The target is an Hpt domain-containing protein from Eubacterium.

Target sequence: MDILEGLGSIGIDLETVLQRFSNNAALLERFVLKFPKDETYDALKQAVADKDYERIEREAHTLKGTAANLGFDLLSERAAEMVEKVRRNDCADLEPVFEALSEEYGKIIAVIEGKG

Starting minibinder: GEITKEEALKLLEEYKRKVREEKPGYSEEEIVEEALKRLSKEEASKALARQAEIIAEAKPEEKERKAMKLLSVIGPALPTLPPELVKVLAEILQ

Co-folded model of the target and the binder:
């Protein structure tokens, strides 16, 4: 399985994220493999459907941090946008941001679970 | 003298308490980020390594979840993970 190479093909900066993990590719790969099992995305999706803004902020903030650590920078940026919109009470545009977040999440999951 | 991992963790927890008092609206992630900024690189490395060692002693089904949570909290604060932390995390995920 060549999961890290697949992530590079969808735009993740492998050199930068490997450096974050002290060039321990095995450790990075183990965290990447656990990412789809993290319930945060599903919790965020449910919170958006329920319009539970406090939960949206909490789950998006967690996803922002996890994504940043694994080099999923666009995903992290979309999650950060959701956090900021909730904090500003600017919730009218949350759904388009979540849709963009979901699209990036799906690309990442496809690489990790199915494409290799 | 050199600070121990246990002393570094106590110092991190002390700074977290102070940040909570100063910034009552901060999230846990914001508290940790600010507290880590108040530590030297050595202190932060040792504190986080000690935290990971404590996670490694947790129940097997809890170790990975706690390790992921730790990373999500410290990610914004640390562009490169301290080598001691990486070593312990690698042992947890073996």
């Amino acid at each position: 399985m060549d999961i890290l190479e697949g992530l590079g093909s969808i735009g993740i900066d492998l050199e930068t994220v490997l450096q974050r993990f002290s060039n321990n590719a095995a450790l990075l790969e183990r965290f990447v493999l656990k990412f789809p099992k993290d319930e945060t995305y599903d919790a965020l999706k449910q919170a958006v459907a329920d319009k539970d803004y406090e939960r949206i902020e909490r789950e998006a903030h967690t996803l922002k941090g996890t994504a940043a650590n694994l080099g999923f920078d666009l995903l992290s940026e979309r999650a950060a946008e959701m956090v900021e919109k909730v904090r500003r009470n600017d919730c009218a545009d949350l759904e388009p941001v979540f849709e963009a977040l979901s699209e990036e999440y799906g690309k990442i999951i496809a690489v990790i679970e199915g494409k290799g | 003298g050199e600070i121990t991992k246990e002393e570094a963790l106590k110092l991190l927890e002390e700074y977290k308490r102070k940040v909570r008092e100063e910034k009552p609206g901060y999230s846990e992630e914001e508290i940790v980020e600010e507290a880590l900024k108040r530590l030297s690189k050595e202190e932060a490395s040792k504190a986080l390594a000690r935290q990971a060692e404590i996670i490694a002693e947790a129940k097997p089904e809890e170790k990975e979840r706690k390790a992921m949570k730790l990373l999500s909290v410290i990610g914004p604060a640390l562009p490169t993970l301290p080598p001691e932390l990486v070593k312990v995390l690698a042992e947890i995920l073996q």

All structures and binding outcomes here were predicted by computer, and none was measured.

Step 1 introduced Glu64Asp, Thr80Ile and Gln94Asn into the starting binder. Judged against the template, meaning the best design so far, the variant's predicted hold was far looser. Binder Glu64, in helix 4, had formed a salt bridge with target Lys34, while Thr80 and Gln94 had only grazed the target. The shorter aspartate may have fallen short of the lysine, but the variant could not be placed reliably and no mutation was tested alone.

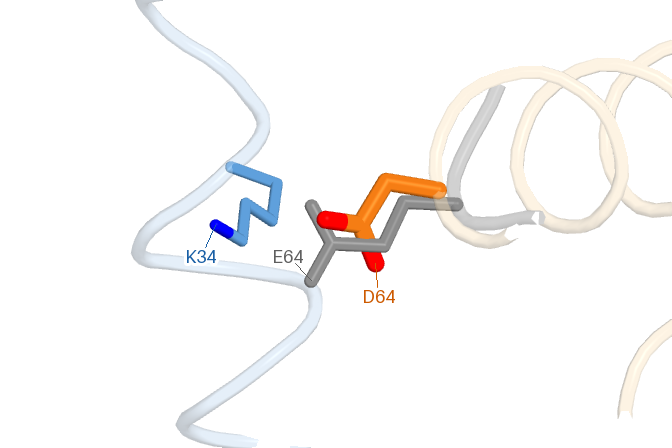
Glu64Asp beside target Lys34, with the variant laid onto the earlier pose, the old side chain gray, the new one orange and the target blue. Throughout, dashed lines are the polar contacts of just the one model drawn; some don't hold up in repeat predictions, and the text doesn't count them.

Step 2 made Glu29Asn in the starting design, and the modelled interface became weaker. Binder Glu29, in helix 2, had rested against target His61 and hydrogen-bonded to it. Asparagine is shorter and uncharged, and perhaps could not sustain that contact in this setting, though its own position was uncertain.

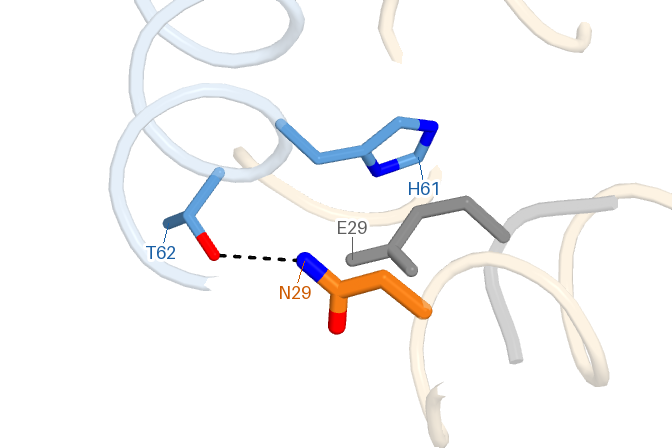
Glu29Asn near target His61 and Thr62.

Step 3 combined Ile74Val, Leu81Phe and Ala90Glu, a set predicted to enhance affinity. Like the leucine before it, binder Phe81 lay against target Arg20 and Phe21 and shared a backbone hydrogen bond with Arg20, but it added another to Ser22. In helix 5, Ala90 had scarcely reached the target, whereas Glu90 hydrogen-bonded to Asn24, leaned on Leu27 and made a backbone hydrogen bond with Arg30. Val74 only brushed target Asn69.

Elsewhere, binder Glu30, Met68 and Leu71 gained contact with target His61, Asp38 and Leu70, respectively, while Leu78 lost its bond to Arg20. The aromatic ring and the longer polar side chain were both plausible contributors. All three mutations entered the template.

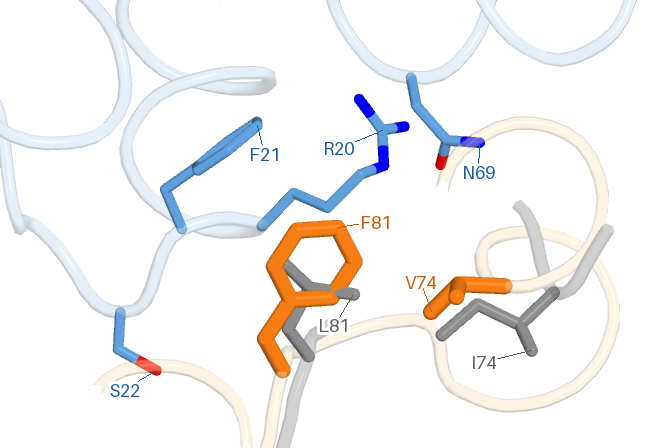
Leu81Phe and Ile74Val with target Arg20, Phe21, Ser22 and Asn69.

Step 4 tried Arg65Leu, Thr80Gly and Phe81Leu, and predicted engagement of the target waned. Binder Arg65 had made no steady contact, but Thr80 and Phe81 had both engaged target Ser22. No dependable arrangement emerged for the variant. A flexible glycine next to a smaller side chain may have loosened this loop, and the set was dropped.

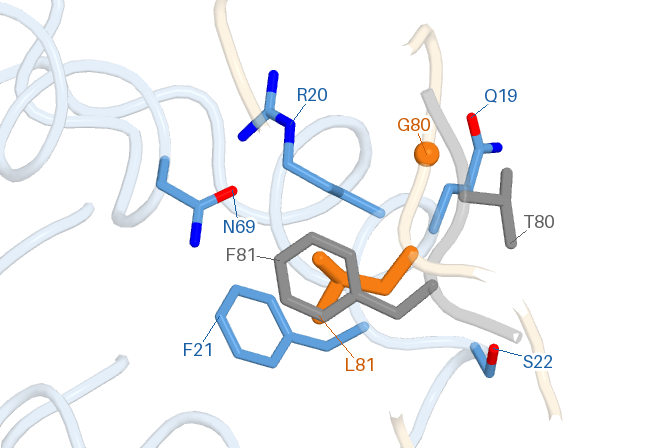
Phe81Leu and Thr80Gly near target Arg20, Phe21 and Ser22.

Step 5 was Leu71Asp alone: in short, much worse binding was expected. From helix 4, binder Leu71 had nestled among target Phe31, Asn69 and Leu70, with a backbone hydrogen bond to Asn69. The variant had no trustworthy placement. Burying a carboxylate is costly, so aspartate probably suited this largely hydrophobic patch poorly. Leucine stayed.

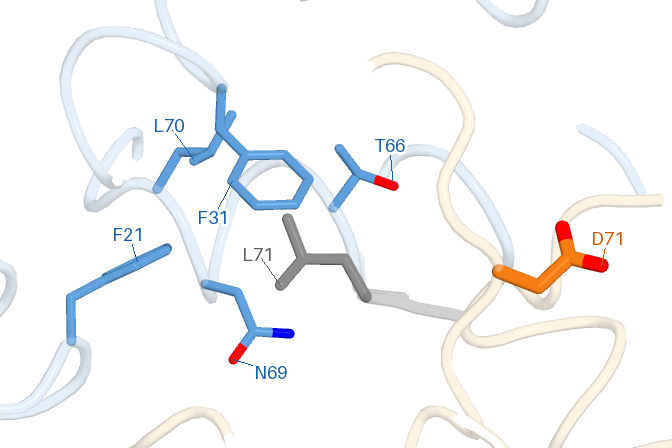
Leu71Asp, laid onto the earlier pose, among target Phe21, Phe31, Thr66, Asn69 and Leu70.

Step 6 brought Val86Ala, Leu89Val and Glu90Lys into helix 5, and the computed hold was far looser than the template's. All three original residues had touched target Leu27, with Leu89 also reaching Phe31 and Glu90 bonding to Asn24. The new contacts could not be established. Shrinking the hydrophobic side chains may have uncovered Leu27, although the charge reversal could also have mattered. None was kept.

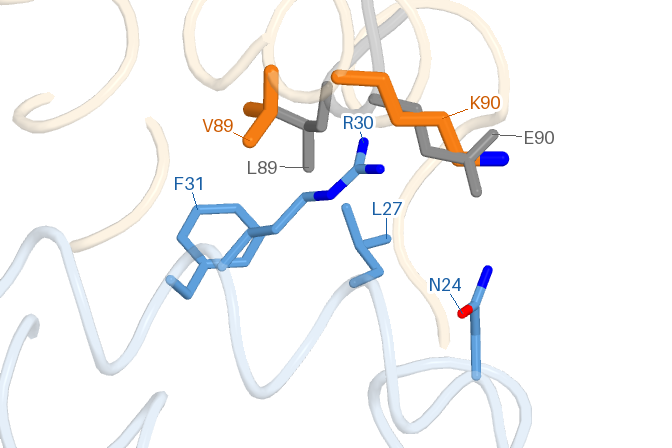
Leu89Val and Glu90Lys facing target Asn24, Leu27, Arg30 and Phe31.

Step 7 made Glu29Gln, Phe81Gln and Glu90Trp, under which the predicted interface weakened. In the template, binder Glu29 now hydrogen-bonded to target Thr62, Phe81 covered Arg20 and Phe21, and Glu90 bonded to Asn24. A polar residue at 81 or a bulky ring at 90 could have disturbed these contacts, but the complex was too uncertain to tell. The template stood.

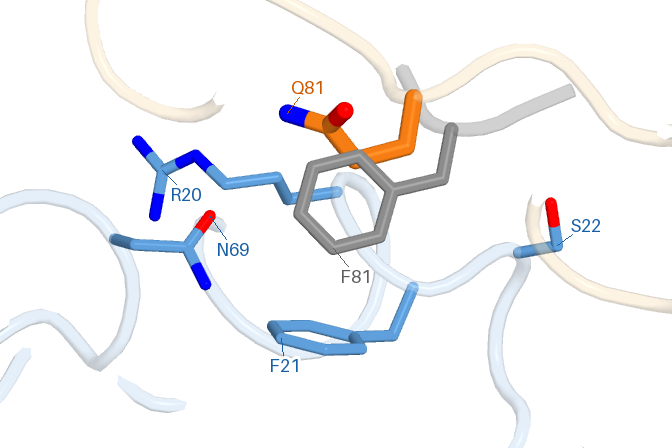
Phe81Gln with target Arg20, Phe21, Ser22 and Asn69.

Step 8 grouped Ala67Met, Leu89Lys and Leu93Ile, which were computed to reduce affinity sharply. The original binder residues had all bordered target Phe31, Ala67 only lightly, with Leu89 also against Leu27 and Leu93 against Arg30. A lysine charge in this greasy region was a reasonable suspect, though the variant found no convincing fit that could show it. The set was discarded.

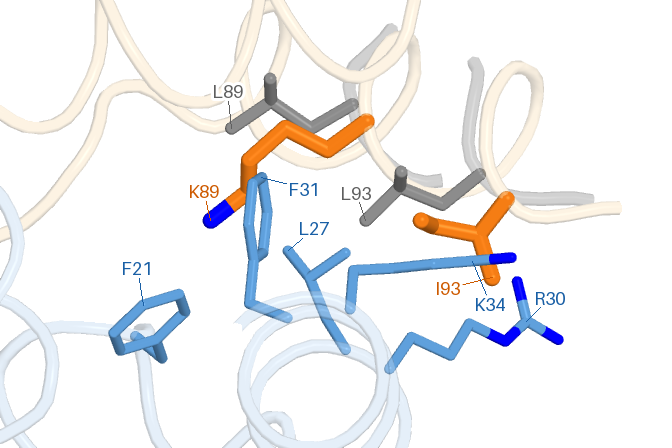
Leu93Ile and Leu89Lys, laid onto the earlier pose, near target Leu27, Arg30 and Phe31.

Step 9 tested Glu30Asp, Met68Arg and Val86Asn, and modelled engagement declined. Binder Met68 had lain against target Phe31, Phe35 and Asp38. Arginine gave up that packing and put a positive charge near target Lys34, whose salt bridge to binder Glu64 disappeared. Asp30 preserved a salt bridge to target Arg87, and Asn86 still touched Leu27 while bonding to Ser22. Position 68 thus seemed the likeliest cause, but all three were left behind.

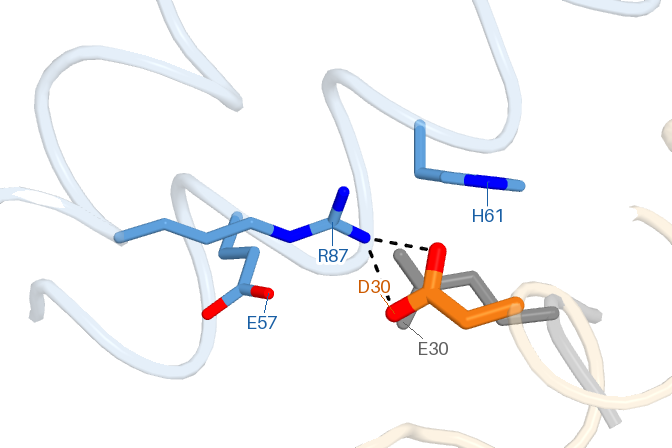
Glu30Asp with target Glu57, His61 and Arg87.

Step 10 was Ser27Arg, and the prediction, in brief, was little change in binding. The binder's loop serine had skimmed target Arg58 and His61. Arginine settled against His61 and Arg87, but close to the positive charges of target Lys64 and Arg87. Added packing and repulsion may have cancelled out, and serine was retained.

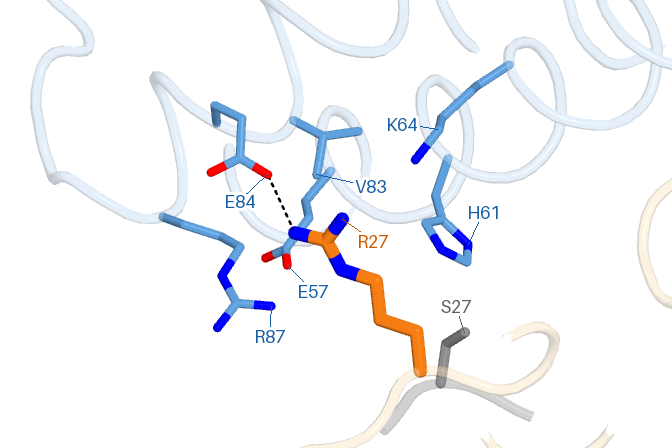
Ser27Arg near target His61, Lys64 and Arg87, with the old binder laid onto the new pose.

Step 11 applied Leu71Gln, Phe81Trp and Leu89Trp, giving a far looser predicted hold than the template's. The replaced binder residues had together covered target Phe21, Leu27, Phe31 and Leu70. Glutamine added polarity and the tryptophans added bulk, either of which might have spoiled the fit. No reliable structure resolved the question, and the set was rejected.

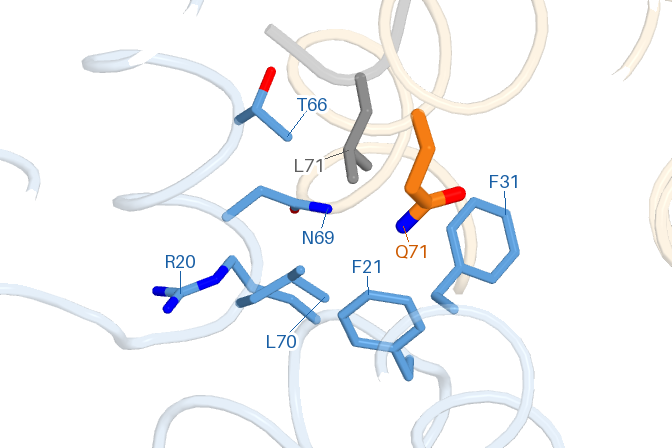
Leu71Gln among target Phe21, Phe31, Asn69 and Leu70.

Step 12 made Ala47Val, Thr80Glu and Phe81Leu, and the computed interface grew weaker. Binder position 47 stayed out of steady contact, and Glu80 hydrogen-bonded to target Ser22, where threonine had simply rested. Leu81 kept its contacts with Arg20 and Phe21 but lacked the backbone bond to Ser22, while binder Leu71 lost its bond to target Asn69 and its contact with Leu70. As in step 4, this suggested a preference for Phe81 without isolating it. Nothing was carried forward.

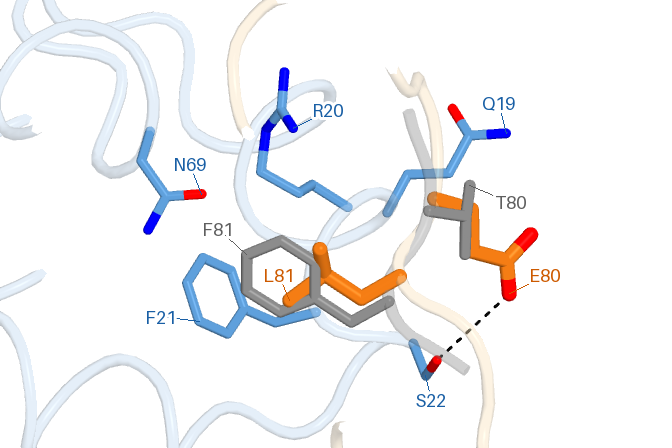
Phe81Leu and Thr80Glu beside target Arg20, Phe21 and Ser22.

Step 13 tried Val74Ala, which was predicted to be roughly neutral for affinity. Both binder side chains only brushed target Asn69, so there was presumably little to lose by trimming. Binder Thr80 picked up a contact with target Arg20, but the template kept valine.

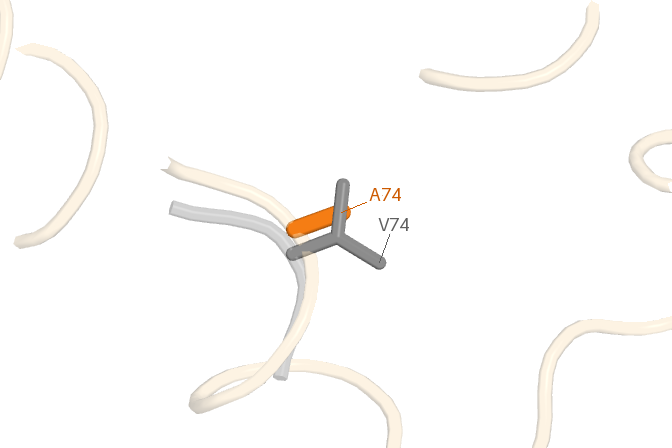
Val74Ala, with no target residue close enough to be drawn.

Step 14 returned to Glu29Asn, and predicted engagement of the target intensified. Both glutamate and asparagine hydrogen-bonded to target Thr62, so the contacts did not explain the gain. The same mutation had hurt in step 2, when binder Glu29 was bonded to target His61 instead. Its effect apparently depended on the surrounding sequence, and Asn29 joined the template.

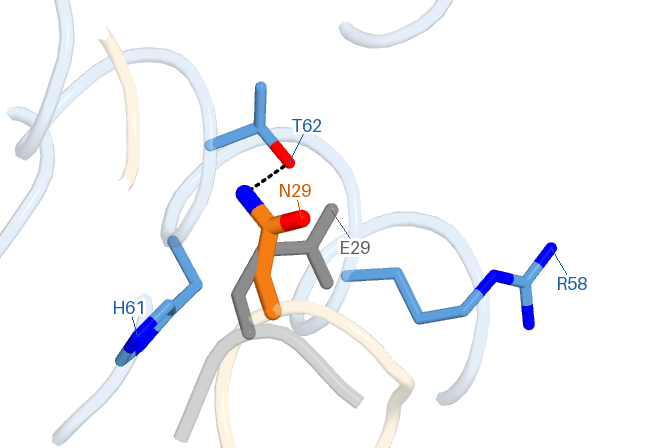
Glu29Asn near target Arg58, His61 and Thr62.

Step 15 combined Glu33Met, Leu71Ala and Glu90Leu: in short, worse binding was predicted. Binder Glu33 had hydrogen-bonded to target His61, whereas methionine made no lasting contact. Ala71 still met target Phe31 but no longer Asn69 or Leu70, and Leu90 replaced the hydrogen bond to Asn24 with packing against Asn24 and Leu27. Any of these losses could have contributed, and the set was dropped.

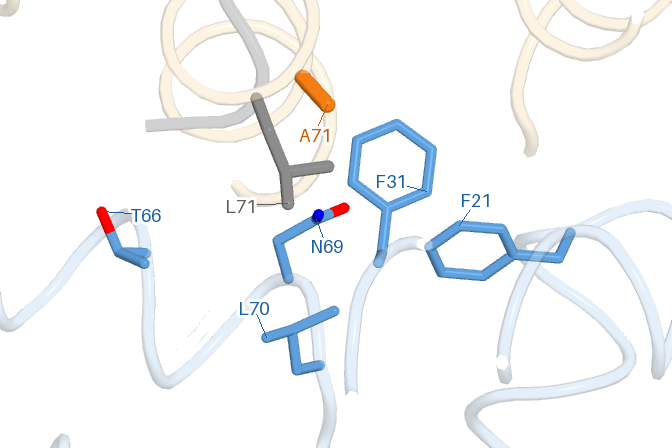
Leu71Ala with target Phe31, Asn69 and Leu70.

Step 16 introduced Glu30Pro, Glu64Trp and Leu93Ala, and the modelled hold was looser than the template's. Binder Pro30 lost glutamate's salt bridge to target Arg87 and its contact with His61. Trp64 gave up the Lys34 salt bridge while spreading over target Phe31, Lys34, Phe35, Asp38 and Thr66, and Ala93 still met Arg30 and Phe31. The binder shifted, losing hydrogen bonds from Asn29 and Glu33. Tryptophan's broad contact apparently did not compensate, and the template was unchanged.

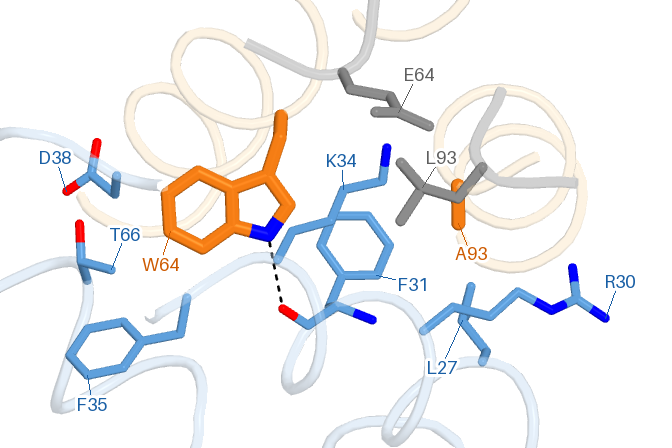
Glu64Trp and Leu93Ala near target Arg30, Phe31, Lys34, Phe35 and Asp38.

Step 17 grouped Ala49Leu, Gln51Met and Pro79Gly, which were computed to enhance affinity. Binder positions 49 and 51, in helix 3, had no steady target contact before or after, and loop position 79 only grazed target Arg20 either way. Binder Met68 gained contact with target Phe35. The effect may have been indirect, since the mutated residues' own contacts did not account for it. All three entered the template.

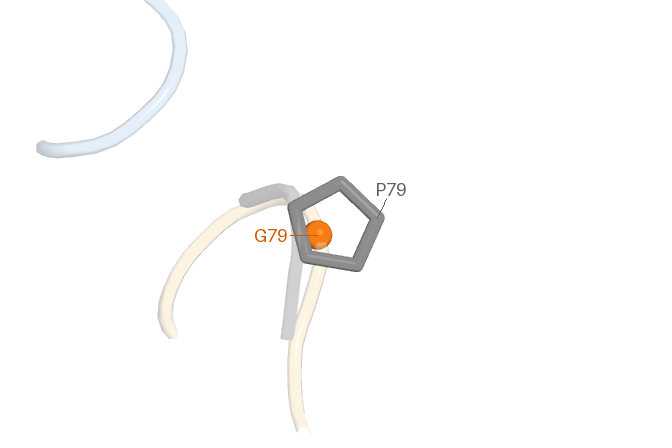
Pro79Gly, with no target residue near enough to be shown.

Step 18 tested Tyr26Gln, Glu30Pro and Ser72Asp, and predicted engagement fell steeply. Binder Tyr26 had hardly met the target, while Gln26 hydrogen-bonded to its Thr40 and Glu59. Ser72 had rested against target Thr62 and Thr66, and Asp72 kept the former contact and bonded to the latter. Pro30, however, again lacked the Arg87 salt bridge. That loss, or proline's tendency to disturb helices, may have outweighed the new bonds. None was adopted.

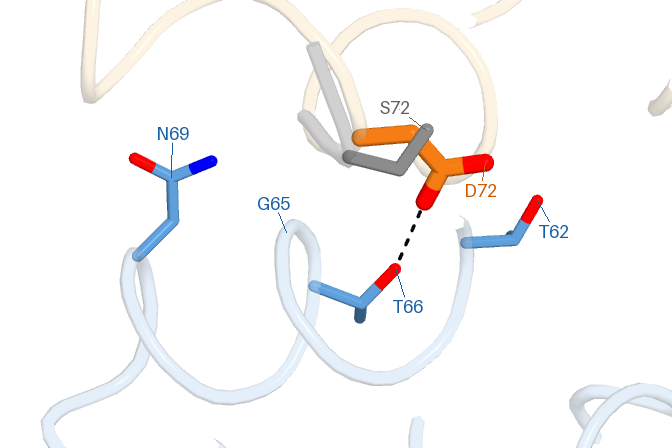
Ser72Asp beside target Thr62, Gly65, Thr66 and Asn69.

Step 19 made Ala67Ile, Gly75Tyr and Leu89Ile, for which the expectation, put briefly, was worse binding. Binder Ile67 kept the contact with target Phe31, and Ile89 those with Leu27 and Phe31. Gly75 had only skirted target Asn69, whereas tyrosine lay against Arg20 and hydrogen-bonded to it. Despite some gains elsewhere, binder Ser27, Glu33 and Met68 lost packing against target Arg58, His61 and Phe35, respectively. Added bulk may have nudged the binder out of its fit, and the set was not kept.

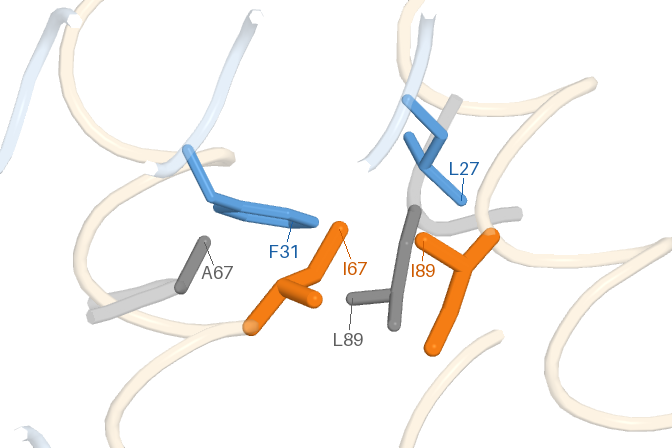
Leu89Ile and Ala67Ile against target Leu27 and Phe31.

The best design was the template from step 17, predicted to bind far better than the start. It carried Glu29Asn, Ala49Leu, Gln51Met, Ile74Val, Pro79Gly, Leu81Phe and Ala90Glu.

Final sequence: GEITKEEALKLLEEYKRKVREEKPGYSENEIVEEALKRLSKEEASKALLRMAEIIAEAKPEEKERKAMKLLSVVGPALGTFPPELVKVLEEILQ

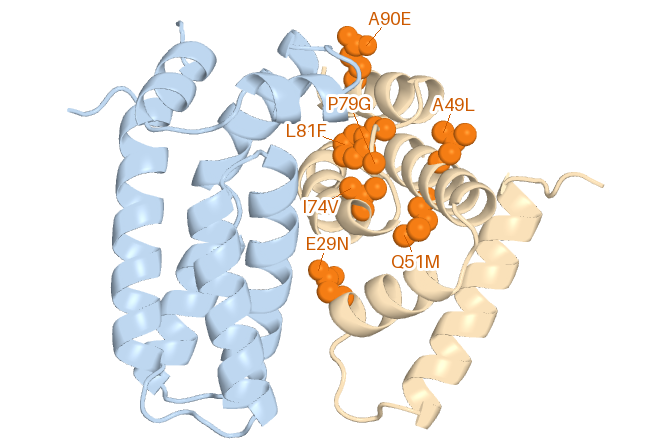
The whole final complex, with the target pale blue, the binder pale orange and side chains that differ from the start as orange spheres.

The predictions favored a hydrophobic binder face around target Leu27 and Phe31, built from Ala67, Met68, Leu71, Val86, Leu89 and Leu93, with the clearest evidence for Leu71. Beside it, they favored Phe81 against target Arg20 and Phe21, and Glu90 bonded to Asn24, although neither was tested alone. The preferred polar contacts were salt bridges from binder Glu64 and Glu30 to target Lys34 and Arg87, and hydrogen bonds from Glu33 to His61 and, in the later templates, Asn29 to Thr62. The predictions went against designs that put charged, polar or smaller residues into the hydrophobic face, a positive charge near target Lys34, or proline at binder position 30, and against extra bulk that won new contacts at the expense of established ones.